Minibinder mutations against a probable signal peptide protein from Ralstonia

Target, a probable signal peptide protein from Ralstonia (possibly a single domain): MKLYAFHRAGRIALIAGSLLAIGQSASSYAAASAPVVPEGYVYRDQLVANASAHCVSIDFKLLSGKTETRHFVDDSYVVLEAKNLGVHYKTANVTFYKSDTQCSGEVLKTKPDVDVSGRFIVFSTSDAS

Starting binder, 71 residues: MLEGLSEELKKKIKEKAEEKGMTKNEDQKAYLEDLLDKPYKNSIIKKFIDDKKAEGMSEDEAVDYLIEFMQ

The predicted pose of the binder on its target:
């Protein structure tokens, strides 16, 4: 649904689209009514790039207390939208699997407390060794 | 798959990042240079740009979207 066009802001939109008018309402922040984000947590859109040669699984610790696991195959990127992932803690457990495409089966390495708070997160071969 | 960003596209990304204030200090400049110069990072960035262009963005729009994550 929304976007974002930061600074740009398209908007909400319902229909804005068509007729002239447009939207130029770039509000600087009209956005998102963000949830409350306690110290140590983050709520932001993130780009995750996996160049590690292994399938990577991140176990995000959500503010709700649940763990949300996301998988990233080798040689790929994923955009994690905050509205879909939710508020999560700044660190997470990360698992590298021997397989490059399946986050299942034999585990090569598990790292606790990896910093996953950045807006752009990159895994390289050195992270898996 | 080590084909990475062209020098023209790297220059475009750097220029737009400077316009957005992402190179105000040496640490920010180094982070950007590392993203654009290391082959494995560079190639995934090219893939991101190429995918967004295939989805209908112009190159400038795709670079602007990438830069939103670098801020």

The site lay mostly on the target's strands. Binder helix 3 ran across target Ala49, Ala51, Asp75 and Tyr77, while helices 2 and 4 met target Phe120. All structures and outcomes here were computed and may not reflect real binding. Each mutant was made from, and compared with, the best design so far, called the template.

Compared with the template, the binder carrying K20T/I44R/F69Q showed a large loss of predicted affinity. Binder Ile44 had rested on target Ala49, Ala51 and Tyr77, and binder Phe69 on target Asp45, Gln46, Leu47 and Val79, while position 20 had no stable contact. The mutant could not be placed reliably, plausibly because two hydrophobic contact residues became polar.

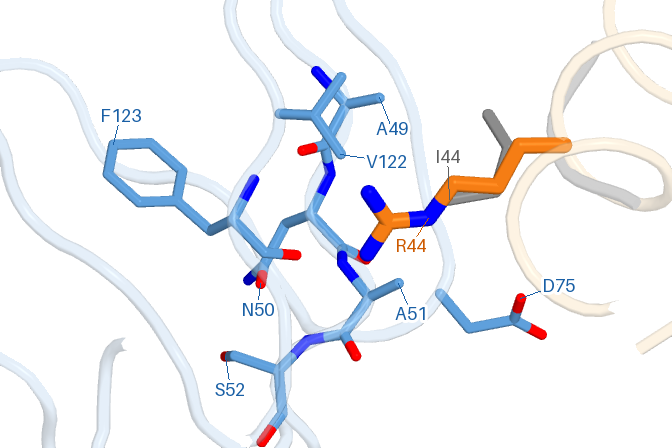
I44R overlaid on the earlier pose, with the old side chain gray, the new one orange and target residues, including Ala49, Ala51 and Asp75, blue. Only one of the repeated predictions is pictured each time, with dashes for its possible hydrogen bonds; the text follows the consensus of the predictions, so the two can differ.

Against the template, L35V/L66F lost on predicted affinity. In helix 2, the shorter Val35 no longer reached target Phe120. In helix 4, Phe66 settled against target Leu47 and Phe120, and the binder shifted, so the added packing apparently did not compensate.

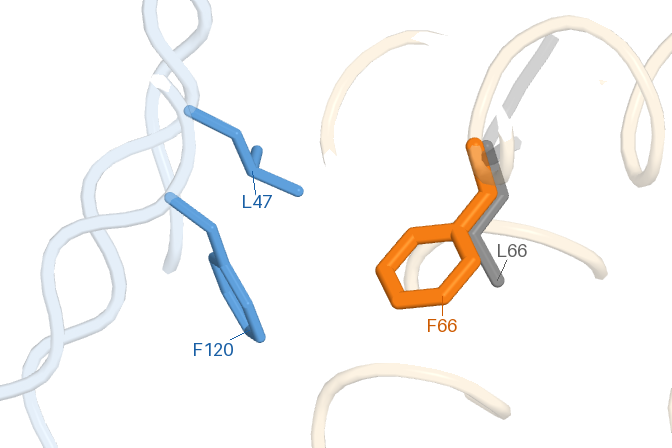
L66F with target Leu47 and Phe120.

For Y31F/K53I, the computed outcome was strongly positive for binding, and this became the template. Tyr31 in helix 2 had only grazed target Phe120, whereas Phe31 packed against both Phe120 and Val122. Binder Leu66 and Phe69 also gained contact with Phe120, although contacts with target Ala51 and Val79 thinned. Shedding the hydroxyl probably suited this nonpolar patch, but K53I, away from the interface, was not tested separately.

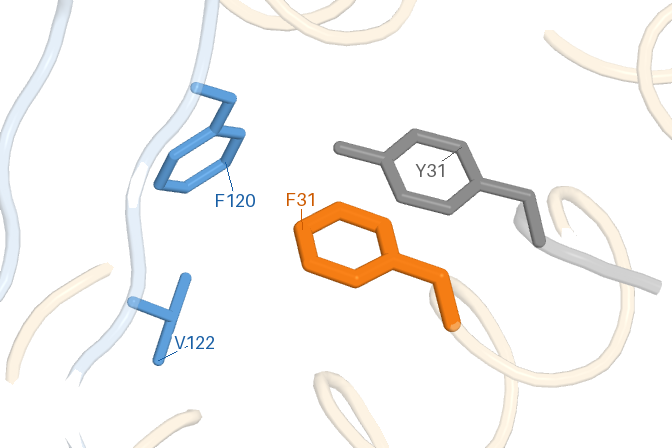
Y31F with target Phe120 and Val122.

Mutant F48L/E61T/F69I was predicted to be strongly affinity-reducing. Binder Phe48 had covered target Leu47 and Tyr77. Binder Phe69 had spanned target Asp45 to Leu47, Arg119 and Phe120, with a main-chain hydrogen bond to the last. Position 61 had no stable contact. No reliable binding mode emerged, suggesting that smaller aliphatic groups could not replace one or both rings.

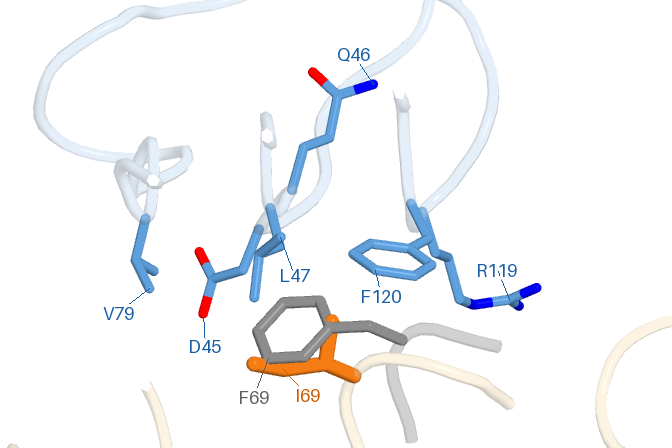
F69I with target Asp45, Leu47, Arg119 and Phe120.

F31I/K41I/F69L looked like a much worse binder than the template in the prediction. Binder Ile31 lost target Phe120 and Val122, while Ile41 kept the lysine's contact with Val122. The binder moved, and its Leu69 traded the ring's broad contacts for target Val79 alone. Lost packing around Phe120 was the likely cause.

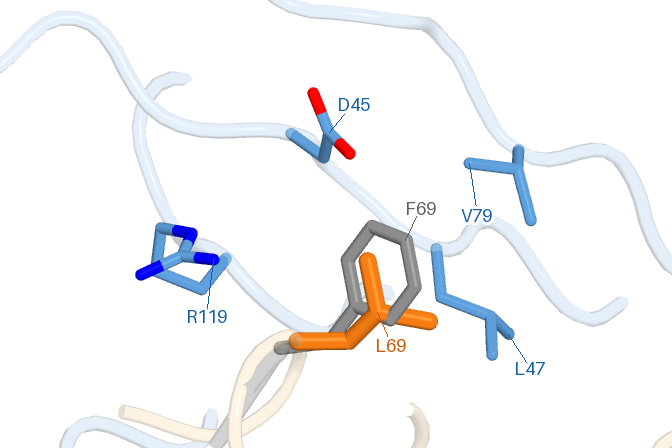
F69L, with the old binder overlaid on the new pose, near target Asp45, Leu47 and Val79.

Relative to the template, I44V/K47R/F69L showed a large drop in modelled affinity. Binder Val44 met target Ala49 instead of Ala51, Asp75 and Tyr77, and binder Leu69 lost the hydrogen bond to target Phe120 as the pose changed. A salt bridge from binder Arg47 to target Asp75 was apparently too little to offset this.

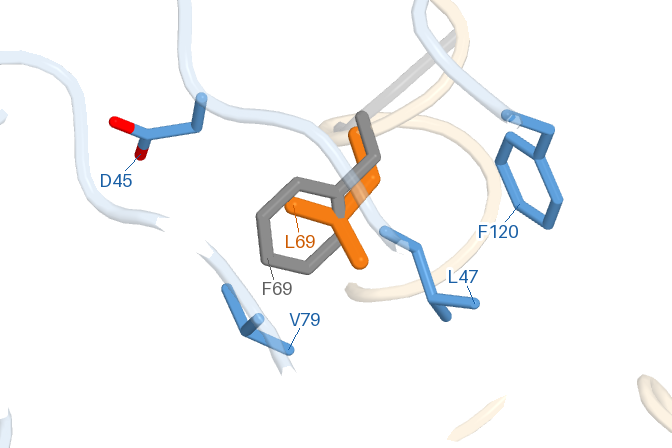
F69L, with the old binder overlaid on the new pose, near target Asp45, Val79 and Phe120.

Y40R/I45V/K52M won on predicted affinity and became the template. Tyr40 in helix 3 had only brushed target Ala51. The arginine hydrogen-bonded to that residue's backbone, lay along target Ala51 and Ala53, and formed a salt bridge with target Asp74. Binder Val45 gave up contact with target Phe120, and binder Met52 stayed peripheral. Arginine's reach and charge seemed the best explanation, though the mutation was not isolated.

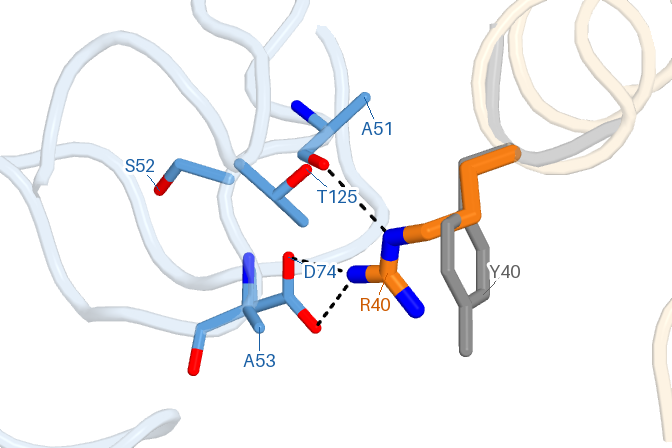
Y40R, with the old binder overlaid on the new pose, near target Ala51, Ala53 and Asp74.

The computed outcome of F31L/R40W/Q71E was strongly negative for binding. Binder Trp40 still touched target Ala51 but lost the salt bridge and hydrogen bond. Binder positions 31, 66 and 69 all came off target Phe120, while position 71 remained marginal. Either set of losses could have been responsible.

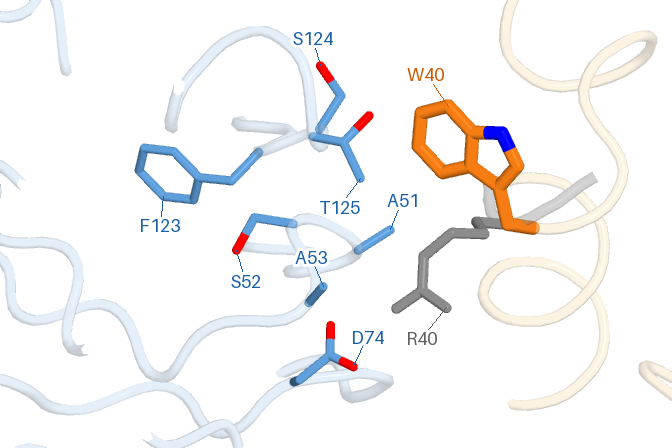
R40W with target Ala51, Ala53 and Asp74.

K14R/Q28E was classed as affinity-neutral in the prediction, and the template stayed. These positions, in binder helices 1 and 2, made no lasting contact with the target before or after.

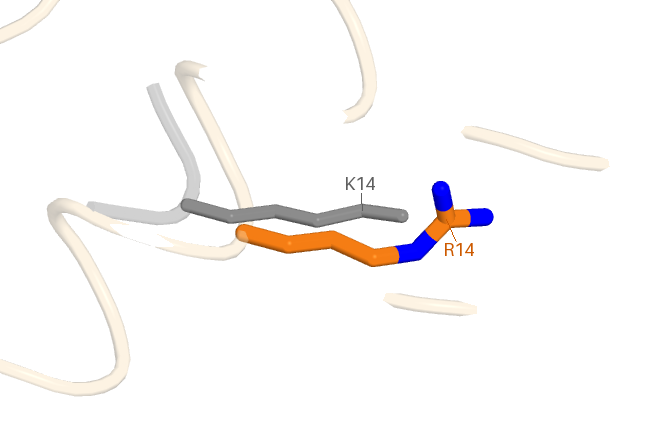
K14R, with no target residue near enough to draw.

Y65F/E68W looked neither better nor worse than the template in the model and was not kept. In helix 4, Phe65 met target Tyr4, and Trp68 added packing against target Arg119 while retaining its backbone hydrogen bond. Binder Phe69 lost its hydrogen bond to target Phe120, perhaps cancelling those gains.

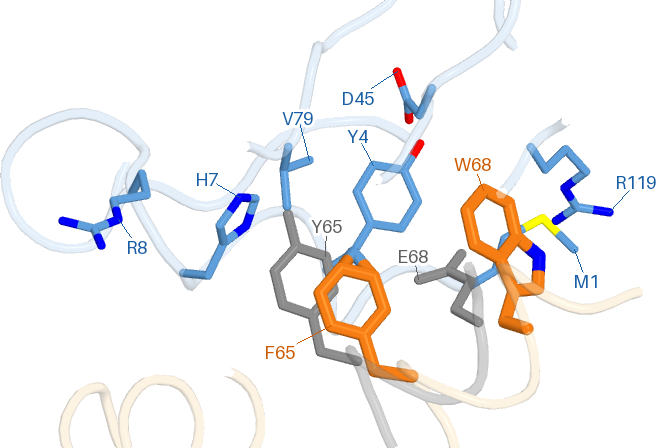
Y65F/E68W with target Tyr4, Val79 and Arg119.

The binder carrying R40G/K41G showed a large loss of expected affinity. Glycines removed the salt bridge to target Asp74, the hydrogen bond to Ala51 and the packing against Val122. Their flexibility may also have loosened binder helix 3.

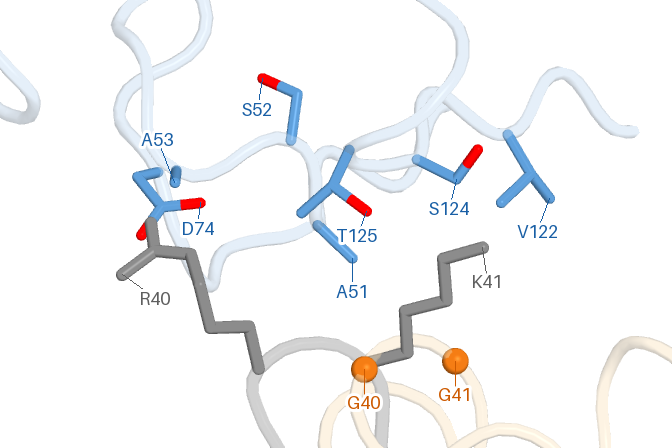
R40G/K41G with target Ala51, Asp74 and Val122.

D51W/F69M lost heavily to the template on predicted affinity. Binder Asp51 had hydrogen-bonded to target Tyr77. Placing a bulky ring there, while exchanging the ring at binder position 69 for a flexible chain, left no dependable pose from which to separate the two effects.

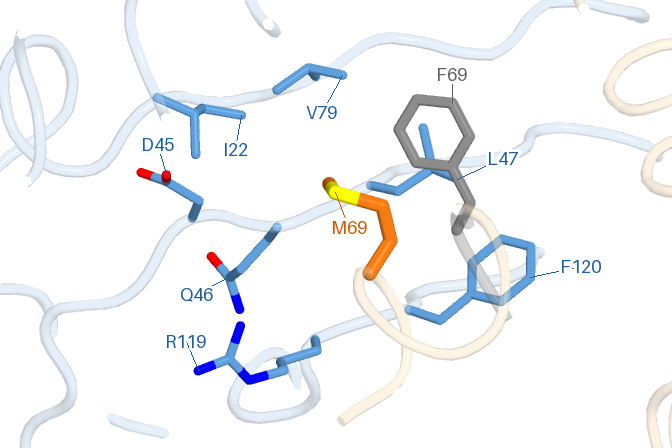
F69M with target Asp45, Leu47, Arg119 and Phe120.

For F31L/D51S/E55G, the computed outcome was about flat for binding, and the template was retained. This time binder Leu31 held on to target Phe120, so a ring at 31 was not indispensable. Binder Ser51 preserved the hydrogen bond to target Tyr77 without a charge. Binder Gly55 lost a backbone hydrogen bond to target Arg11, while binder Lys41 gained a hydrogen bond to target Ser124.

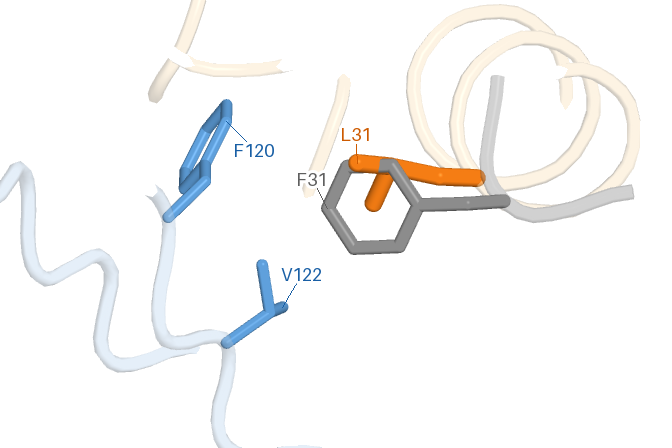
F31L with target Phe120 and Val122.

Mutant M52W/E68Y/F69D was modelled as strongly affinity-reducing. Binder Met52 had been peripheral, and binder Glu68 had made a backbone hydrogen bond to target Arg119. The mutant's placement was uncertain, but aspartate at 69 would remove broad packing and might repel target Asp45.

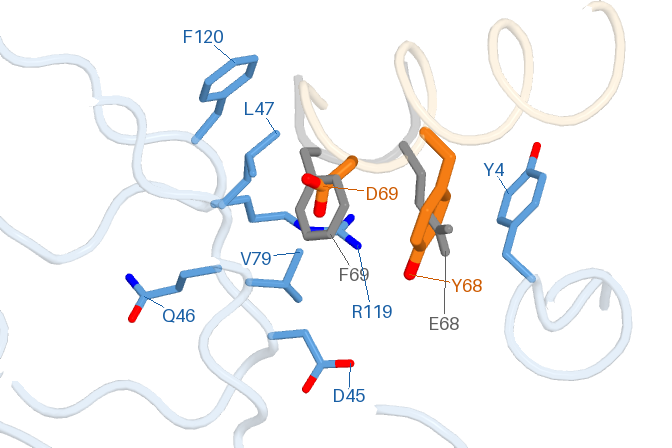
E68Y/F69D overlaid on the earlier pose, with target Asp45, Leu47, Arg119 and Phe120.

R40M/F48A/E61Q looked like a far weaker binder than the template in the prediction. Uncharged Met40 lost the salt bridge to target Asp74 and scarcely reached Ala51. Binder Ala48 kept target Tyr77 but lost Leu47, and binder Lys47 came off that tyrosine. Position 61 had hardly made contact, so the other two mutations probably mattered more.

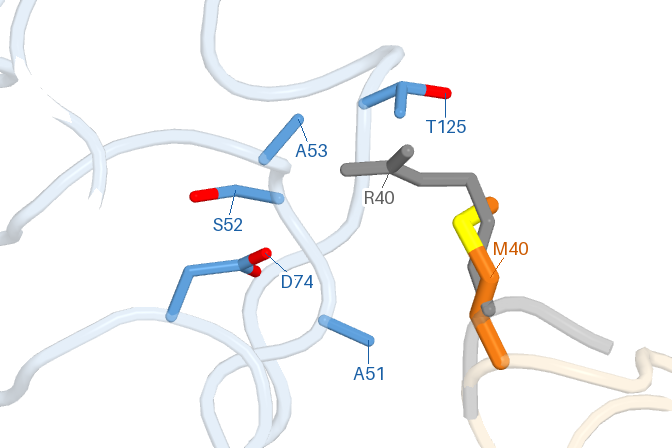
R40M with target Ala51, Ala53 and Asp74.

Compared with the template, K20I/L35V showed a large fall in computed affinity. Binder position 20 stayed off the interface, and Val35 again failed to reach target Phe120. Binder Lys47 also lost its polar bonds to target Asp75, and binder Arg40 left target Ala53, suggesting that shortening residue 35 disturbed how helix 3 sat.

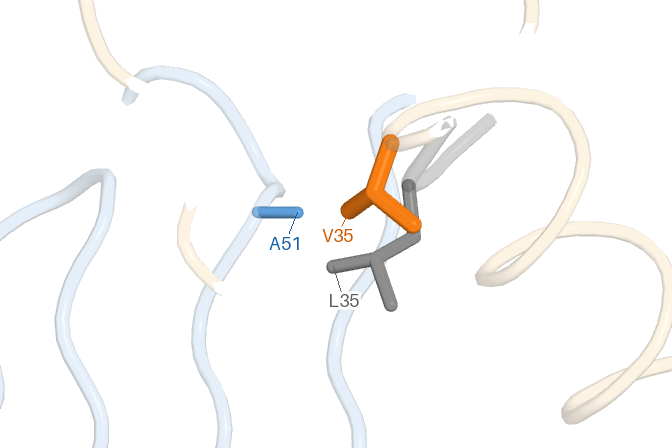
L35V, with the old binder overlaid on the new pose, near target Ala51.

I44M/K47A/Y65F lost by a wide margin on predicted affinity. Binder Met44 kept the isoleucine's contacts and added target Ser76, but binder Ala47 forfeited the hydrogen bond and salt bridge to target Asp75, and the pose moved. Y65F made no stable contact here and had been tolerated earlier, which pointed toward the helix 3 mutations.

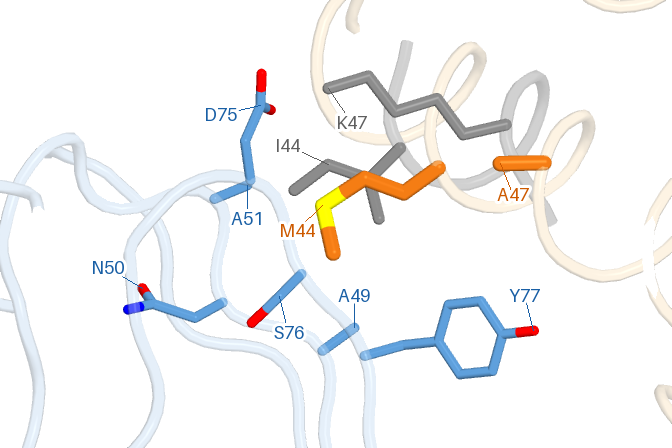
I44M/K47A with target Ala49, Asp75, Ser76 and Tyr77.

The computed outcome of F31H/R40F/Y65L was strongly negative for binding. The more polar His31 left target Phe120 and Val122, binder Phe40 could not pair with target Asp74, and binder Leu66 and Phe69 lost target Phe120. New contacts near the target's N-terminus, including binder Leu65 against Tyr4 and Arg8, seemed a poor substitute.

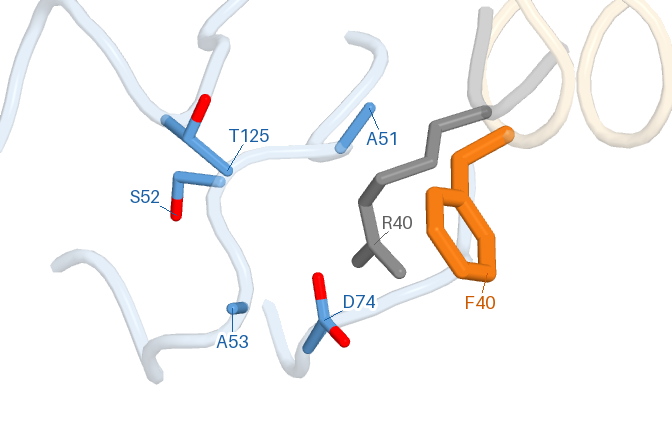
R40F with target Ala51, Ala53 and Asp74.

The best design carried Y31F/Y40R/I45V/K52M/K53I. It was predicted to bind far better than the start, with a confidently modelled interface.

Final binder: MLEGLSEELKKKIKEKAEEKGMTKNEDQKAFLEDLLDKPRKNSIVKKFIDDMIAEGMSEDEAVDYLIEFMQ

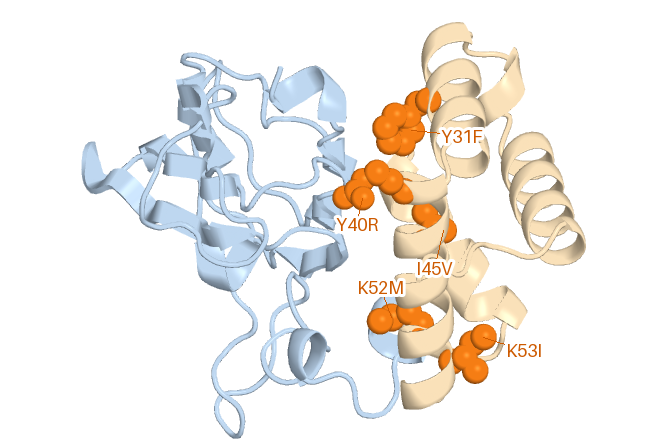
The final complex, with the target pale blue, the binder pale orange and side chains that differ from the start as orange spheres.

Overall, the predictions favored hydrophobic packing around target Phe120 from binder Phe31, Leu35, Leu66, Phe69 and Met70, with Phe69 also reaching target Asp45 to Leu47. Along binder helix 3, they favored the long cationic Arg40 and Lys47 opposite target Asp74 and Asp75, nonpolar Ile44 and Phe48 against target Tyr77, and a small hydrogen-bonding residue at 51, either aspartate or serine.

Because mutations always came in groups, these preferences remained inferences. The predictions argued against replacing binder Phe69 or Arg40, shrinking Leu35 or Phe48, or removing the charge at 47. At binder position 31, isoleucine and histidine lost contact, and leucine was tolerated in only one of two combinations. Extra contacts near the target's N-terminus brought no predicted gain.